Designing a minibinder against a Burkholderiales lysozyme

The starting design is a minibinder of 91 residues, with four helices contributing to its interface with a lysozyme from Burkholderiales.

Target sequence: MGGGTLAHTGPCTPEELRTPVTTTQVNAQLATRVRRAEVAVRRHVSGRQLTQLQFDELVSYAYNTGNTGALAVFRSANQSDDAGVVSHMNQRVWIHPRDDNGRRLAPVRSNGLVNRRRLESAPFQPQQRAQ

Starting design: SKKQLAKDMRKISSLLPKTLRPVIPQAFKNAYKKVKKSKKSKKESVKIVVYEIQSNADDWLIPLFKAEAKKTKNKKELKEVVKNFASYFSN

Modelled complex:
């Protein structure tokens, strides 16, 4: 997954385009990635009903973390363990910045991710469920 | 062209999970503020922006931003790119 570019001298097959760098390629790749996240949510959270908001936020979370990275959240959601959903989502607020050589630096808590997880977990909070 | 890029980016925005619509613009706005306050070079300022957006940027947003940043000649032009990216996702 390097920072590839489409600046090339000859034709390029779809398999050779590992990182989308044009808006056309991003558009095509993005639709596929969102659809895959939607499929993953439906597949892994089949044991309970989700509101539209809950579904949308699970998709947003899975899109960001990857489907494998979202498995703990999916398991909690599937068991109707909404507190577990909130807890697992809010643990994923760390980024691993890289130095100029591409090596991972110490993790840093991202205020952007904290805000995103707050939005993504809101439909699973007790006050959103109206007791 | 700037018009075509804006059109393409708004189309991309419409395909994203709805949660990203407020999150991505805020990340770029935060990056703009940090670049504006910084005395760092254009090159170092690109790193500041990447750092601010990476938590919400999958493998597609960072390369697109970097491609536009490469076209800039100085920090003033870079700040305009950052401002434009914030606007693409605001509506």
């Amino acid at each position: 997954m390097g920072g590839g570019t489409l600046a090339h001298t000859g034709p390029c097959t779809p398999e050779e385009l590992r990182t989308p760098v044009t808006t056309t390629q991003v558009n095509a790749q993005l639709a596929t990635r969102v659809r895959r996240a939607e499929v993953a949510v439906r597949r892994h959270v089949s044991g309970r009903q989700l509101t539209q908001l809950q579904f949308d936020e699970l998709v947003s979370y899975a899109y960001n973390t990857g489907n494998t990275g979202a498995l703990a959240v999916f398991r909690s959601a599937n068991q109707s363990d909404d507190a577990g959903v909130v807890s697992h989502m809010n643990q994923r607020v760390w980024i691993h910045p890289r130095d100029d050589n591409g090596r991972r630096l110490a993790p840093v808590r991202s205020n952007g991710l904290v805000n995103r997880r707050r939005l993504e977990s809101a439909p699973f909070q007790p006050q959103q469920r109206a007791q | 062209s700037k018009k075509q890029l804006a059109k393409d980016m708004r189309k991309i925005s419409s395909l994203l999970p709805k949660t990203l619509r407020p999150v991505i613009p805020q990340a770029f706005k935060n990056a703009y503020k940090k670049v504006k306050k910084s005395k760092k070079s254009k090159k170092e300022s690109v790193k500041i922006v990447v750092y601010e957006i990476q938590s919400n940027a999958d493998d597609w947003l960072i390369p697109l931003f970097k491609a536009e940043a490469k076209k800039t000649k100085n920090k003033k032009e870079l700040k305009e790119v950052v401002k434009n990216f914030a606007s693409y996702f605001s509506n």

Binder helix 1 lies along the target helix bearing T23, V26 and N27, and helix 4 rests beside it on target V21 and V26. Helix 2 faces target Y63, R116 and L119, while helix 3 reaches the target loops around I95 and S110. All structures and binding changes here come from a computational model judging predicted interfaces, and none is measured. Each round makes replacements in the baseline, the best design so far.

Round 1. We replace D with A at position 59 in helix 4, where the aspartate forms a salt bridge with target R33. Swapping in alanine is predicted to leave a weaker binder, so the baseline stays. A59 has no steady target contact, and binder D58 loses its hydrogen bond to target Y63. Losing these neighbouring polar interactions may explain the drop.

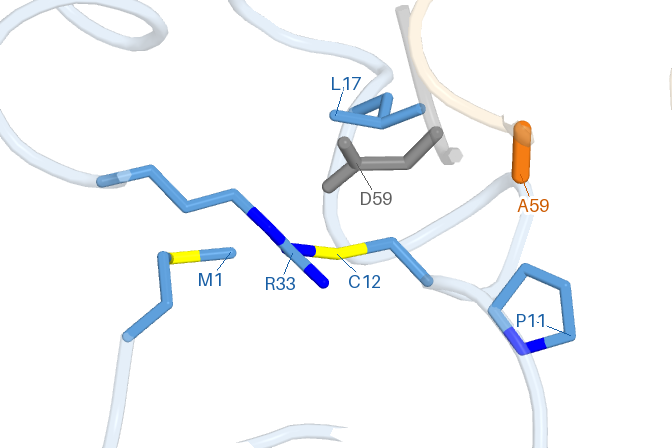
D to A at position 59 near target R33, with the old side chain gray, the new one orange and target residues blue. These views use one predicted model apiece and draw its polar contacts as dashes; the text follows the consensus of the predictions, so the two can differ.

Round 2. Also in helix 4, L to Q at position 64 changes a leucine that sits against target V21 and V26. Predicted binding is down, and we keep leucine. The model cannot place this variant reliably, but a polar amide is plausibly a poor partner for valines.

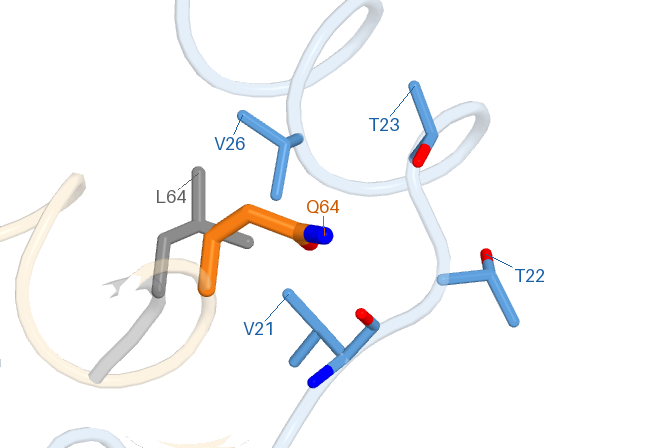
L to Q at position 64, with target V21, T23 and V26.

Round 3. This round pairs V to A at position 23 in helix 2 with Q to R at position 54 in helix 3. The valine touches target R116, and the glutamine target I95. The pair is likely very detrimental to predicted binding and is dropped. No dependable pose emerges, and we cannot tell which replacement is responsible.

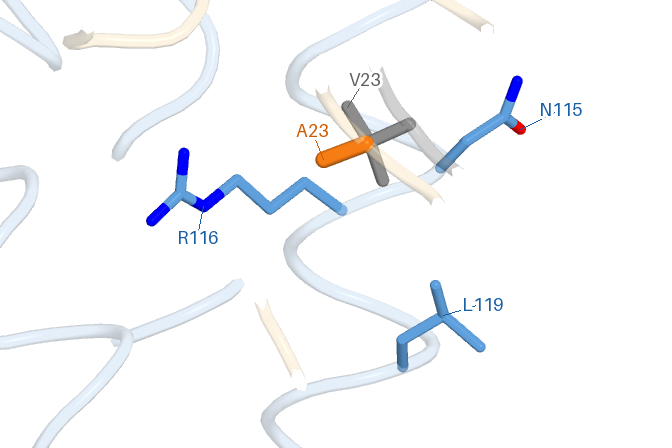
V to A at position 23, with target N115, R116 and L119.

Round 4. V to Q at position 23, against target R116, comes with Y in place of K at position 47, whose lysine forms a salt bridge with target D100. Under these replacements, computed affinity goes down, and neither is kept. The pose is uncertain, so lost nonpolar packing and the lost charge both remain possible causes.

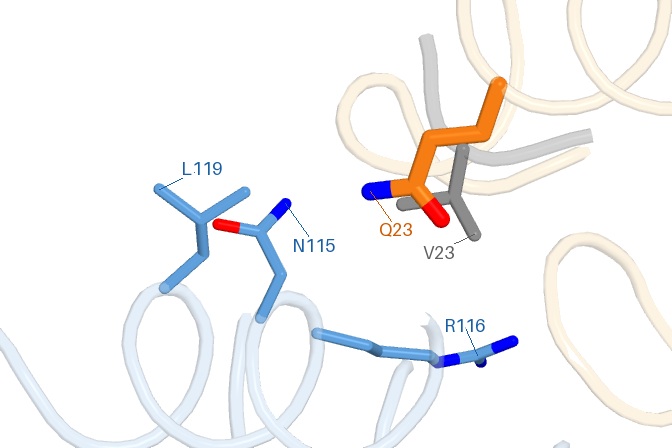
V to Q at position 23, beside target R116 and L119.

Round 5. S to L at position 55 in helix 3 replaces a serine that hydrogen-bonds to target S110 and touches L113. Swapping in leucine is expected to make a stronger binder, and this becomes the baseline. L55 nestles against target I95 and V108 while holding S110 through a backbone hydrogen bond, so the gain probably comes from covering nonpolar loop surface. Binder D59 loses its salt bridge to target R33, which suggests that pairing is dispensable here.

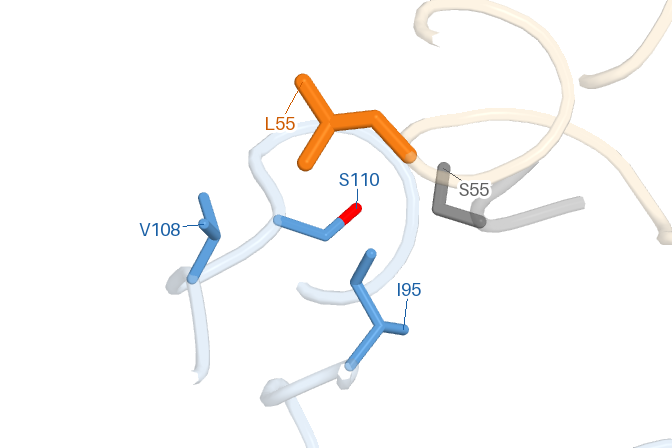
S to L at position 55, with target I95, V108 and S110 and the old binder laid onto the new pose.

Round 6. We combine Q to E at position 54 with D to Y at position 58. The glutamine now lies against target P97 and R98, hydrogen-bonding to the R98 backbone, and the loop aspartate hydrogen-bonds to target Y63. Predicted binding is sharply down, and the baseline stands. There is no trustworthy pose. Glutamate cannot donate a hydrogen bond as glutamine does, and tyrosine is much larger than aspartate, so either could matter.

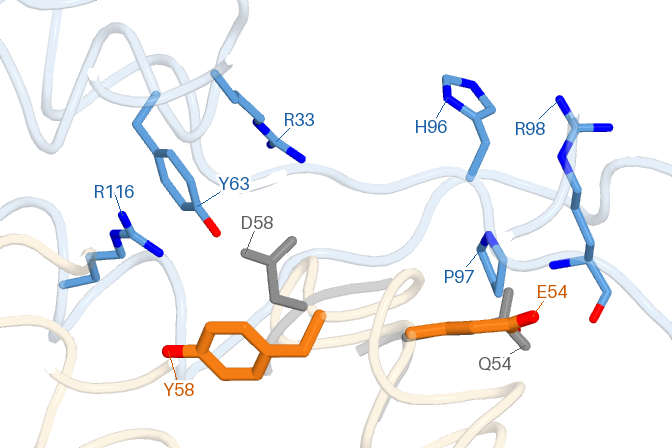
Q to E at position 54 and D to Y at position 58, laid onto the earlier pose, with target Y63, P97 and R98.

Round 7. L to N at position 64 changes the leucine that now contacts target T23 and V26. The model finds this strongly detrimental to binding, so it is discarded. N64 retains only target V26, the pose shifts, and helix 1 loses several contacts with target T23 and N27. The leucine seems to help seat the neighbouring helix too.

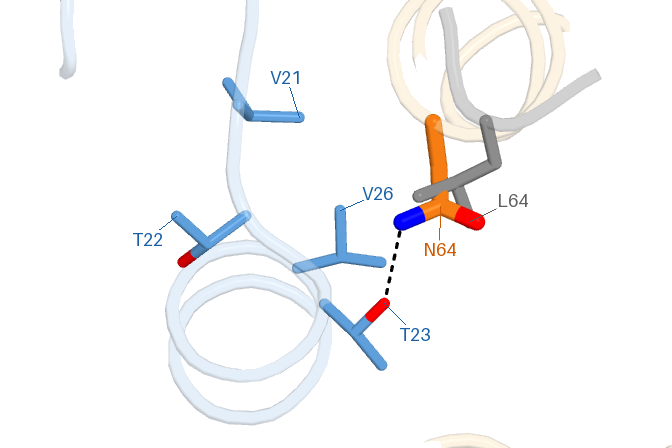
L to N at position 64, with target T23 and V26.

Round 8. In helix 1, I to L at position 12 alters a side chain lying across target T23, V26 and N27. Under this modest replacement, predicted affinity falls steeply, and isoleucine stays. L12 trades target T23 for L30, while binder D58 exchanges its hydrogen bond to target Y63 for a salt bridge with R116. Side-chain shape may matter, though these contacts hardly explain so large a loss.

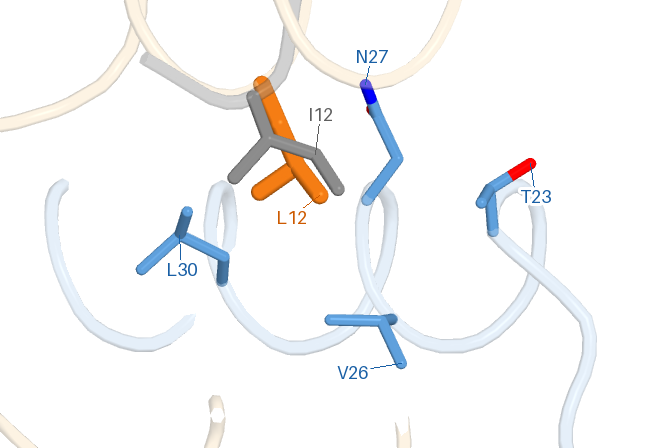
I to L at position 12, with target T23, V26, N27 and L30.

Round 9. K to R at position 11 accompanies N to K at position 56. The lysine only grazes target N27, whereas the asparagine hydrogen-bonds to target S110 and the backbone of G112. Swapping in both is predicted to leave a much weaker binder, and we keep neither. Position 56 was more closely engaged, but with paired replacements and no reliable pose, the cause stays open.

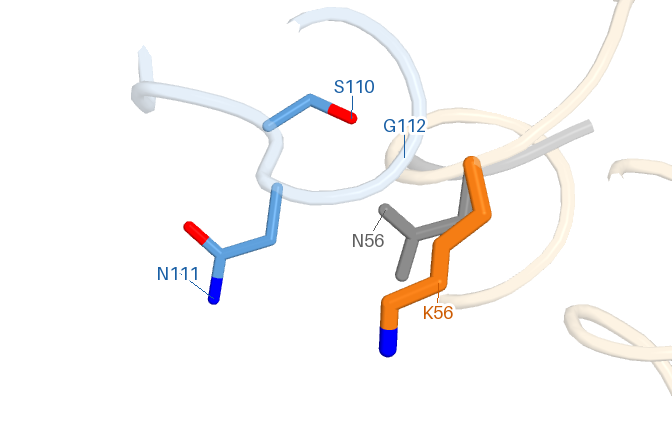
N to K at position 56, with target S110, N111 and G112.

Round 10. D to W at position 58 replaces the loop aspartate that hydrogen-bonds to target Y63. Computed binding is far below the baseline, which is retained. The model settles on no convincing pose. Together with the tyrosine in round 6, this hints that a large aromatic ring fits poorly here.

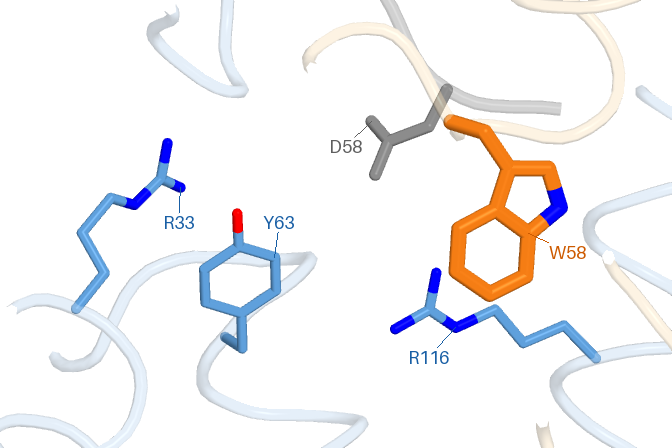
D to W at position 58, with target R33, Y63 and R116.

Round 11. In helix 2, T to R at position 19 changes a threonine that hydrogen-bonds to target E57 and touches L119. Arginine is predicted to be very harmful to binding and is set aside. Its placement is uncertain. Although target E57 and E120 offer negative charge, the long side chain may crowd the site or be repelled by target R116.

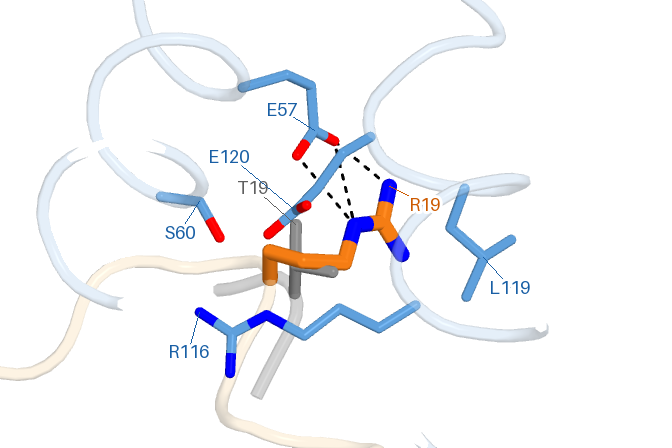
T to R at position 19, with target E57, R116, L119 and E120.

Round 12. Next door, L to W at position 20 enlarges a residue resting on target Y63 and R116. With tryptophan, modelled affinity goes down, so the baseline is unchanged. W20 touches the same partners, and the contacts give no clear reason for the loss.

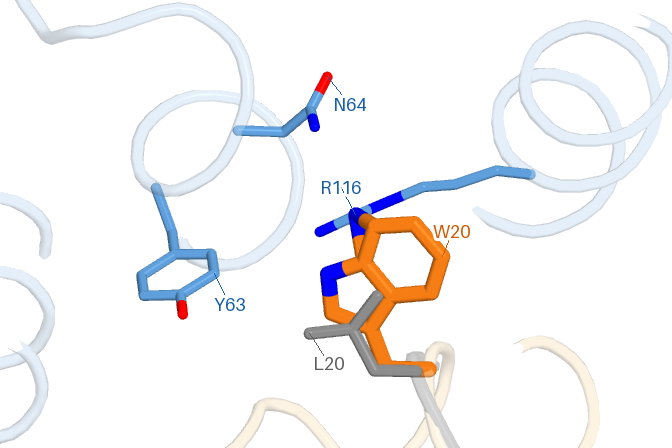
L to W at position 20, with target Y63, N64 and R116.

Round 13. L to E at position 20 puts an acid in place of that same leucine against target Y63 and R116. Swapping in glutamate is predicted to give a much stronger binder, which becomes the baseline. E20 forms a salt bridge with target R116, although binder L55 loses touch with target I95. Given the tryptophan result, this site appears to reward complementary charge over nonpolar bulk.

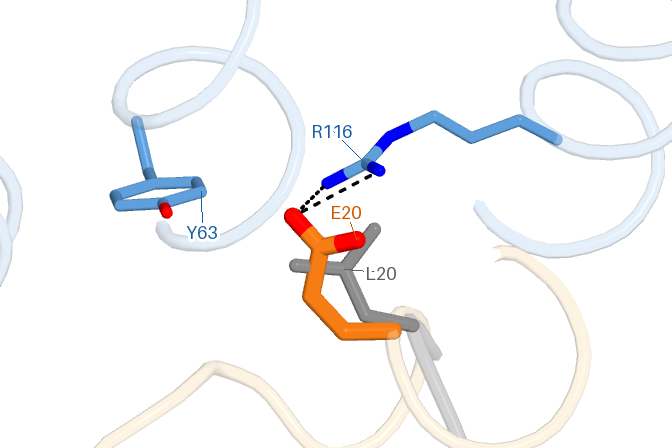
L to E at position 20, with target Y63 and R116.

Round 14. L to M at position 64 again changes the leucine on target T23 and V26. Predicted binding is down, and leucine remains. M64 keeps both partners, so the contacts do not account for the decline. With glutamine and asparagine also faring worse, the site may need leucine's branched shape as well as its nonpolar character.

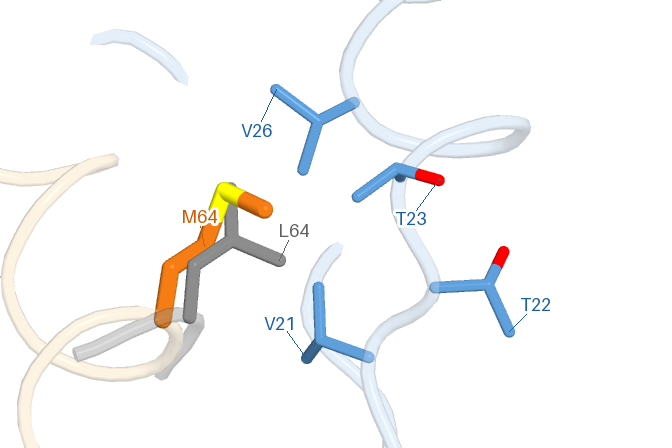
L to M at position 64, with target V21, T23 and V26.

Round 15. V to W at position 23 replaces the valine against target R116. The prediction is that this is highly detrimental to binding, so it is not carried forward. W23 spreads over target N115, R116 and L119, but binder T19 loses target E57 and L119, and binder P17 loses target S60. The ring probably displaces its neighbours from useful contacts.

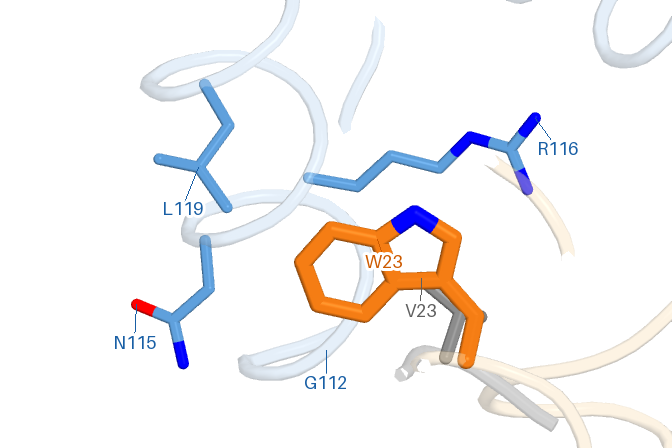
W replacing V at position 23, with target N115, R116 and L119.

Round 16. In helix 4, P to V at position 63 changes a proline that leans on target V21. Under valine, expected affinity drops sharply, and we keep proline. V63 still touches target V21, but binder Q54 loses its hydrogen bond to the target R98 backbone, and binder L55 leaves target P97 and V108. Proline may shape the backbone in a way that positions helix 3.

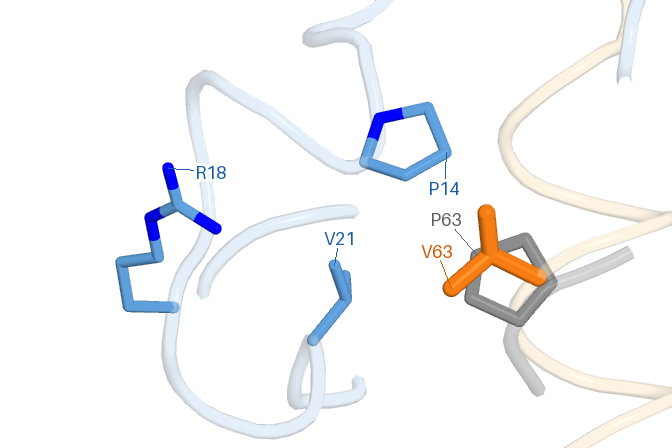
P to V at position 63, with target P14, R18 and V21.

Round 17. A to M at position 27 in helix 2 comes with A to Q at position 57, in the loop after helix 3. Neither alanine touches the target consistently. Swapping in both is predicted to strengthen binding, and the pair is carried forward. M27 still makes no steady contact, while Q57 reaches target N64, I95 and L113, and binder N56 gives up its hydrogen bonds to target S110 and G112. Glutamine may fill unused space, but methionine could help within the binder, so the credit cannot be divided.

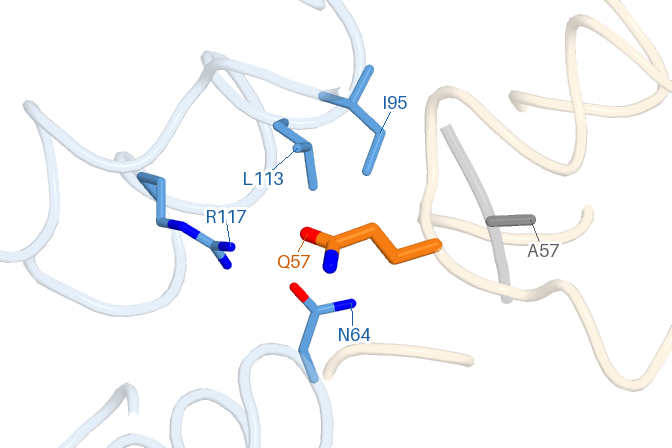
A to Q at position 57, with target N64, I95 and L113 and the old binder laid onto the new pose.

The best design overall is this last baseline, carrying E20, M27, L55 and Q57. Its interface is modelled with confidence, and it is predicted to bind far better than the start.

Final design: SKKQLAKDMRKISSLLPKTERPVIPQMFKNAYKKVKKSKKSKKESVKIVVYEIQLNQDDWLIPLFKAEAKKTKNKKELKEVVKNFASYFSN

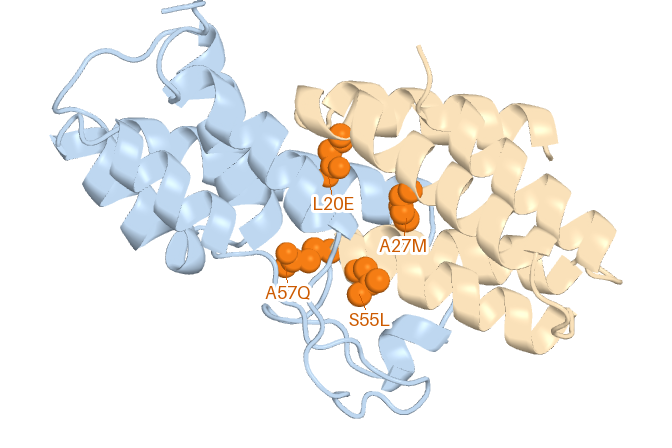
The final complex, with the target pale blue, the binder pale orange and side chains that differ from the start as orange spheres.

For this target, the predictions favor an acid at binder position 20 to pair with target R116, flanked by compact T19, which hydrogen-bonds to target E57, and V23. They favor leucine at binder position 55 against the nonpolar loop surface at target V108, with Q54 holding the target R98 backbone. Binder Q57 beside target I95 and L113 is also favored, though tested only with M27.

On the other side of the interface, the predictions favor keeping binder I12, P63 and L64 over the target's V21 to N27 stretch, where even nonpolar alternatives fare worse. Binder P17 and W60 contact target Y63 but were never varied. The replacements to avoid are tryptophan at binder positions 20, 23 and 58, arginine at 19, and polar amides at 64.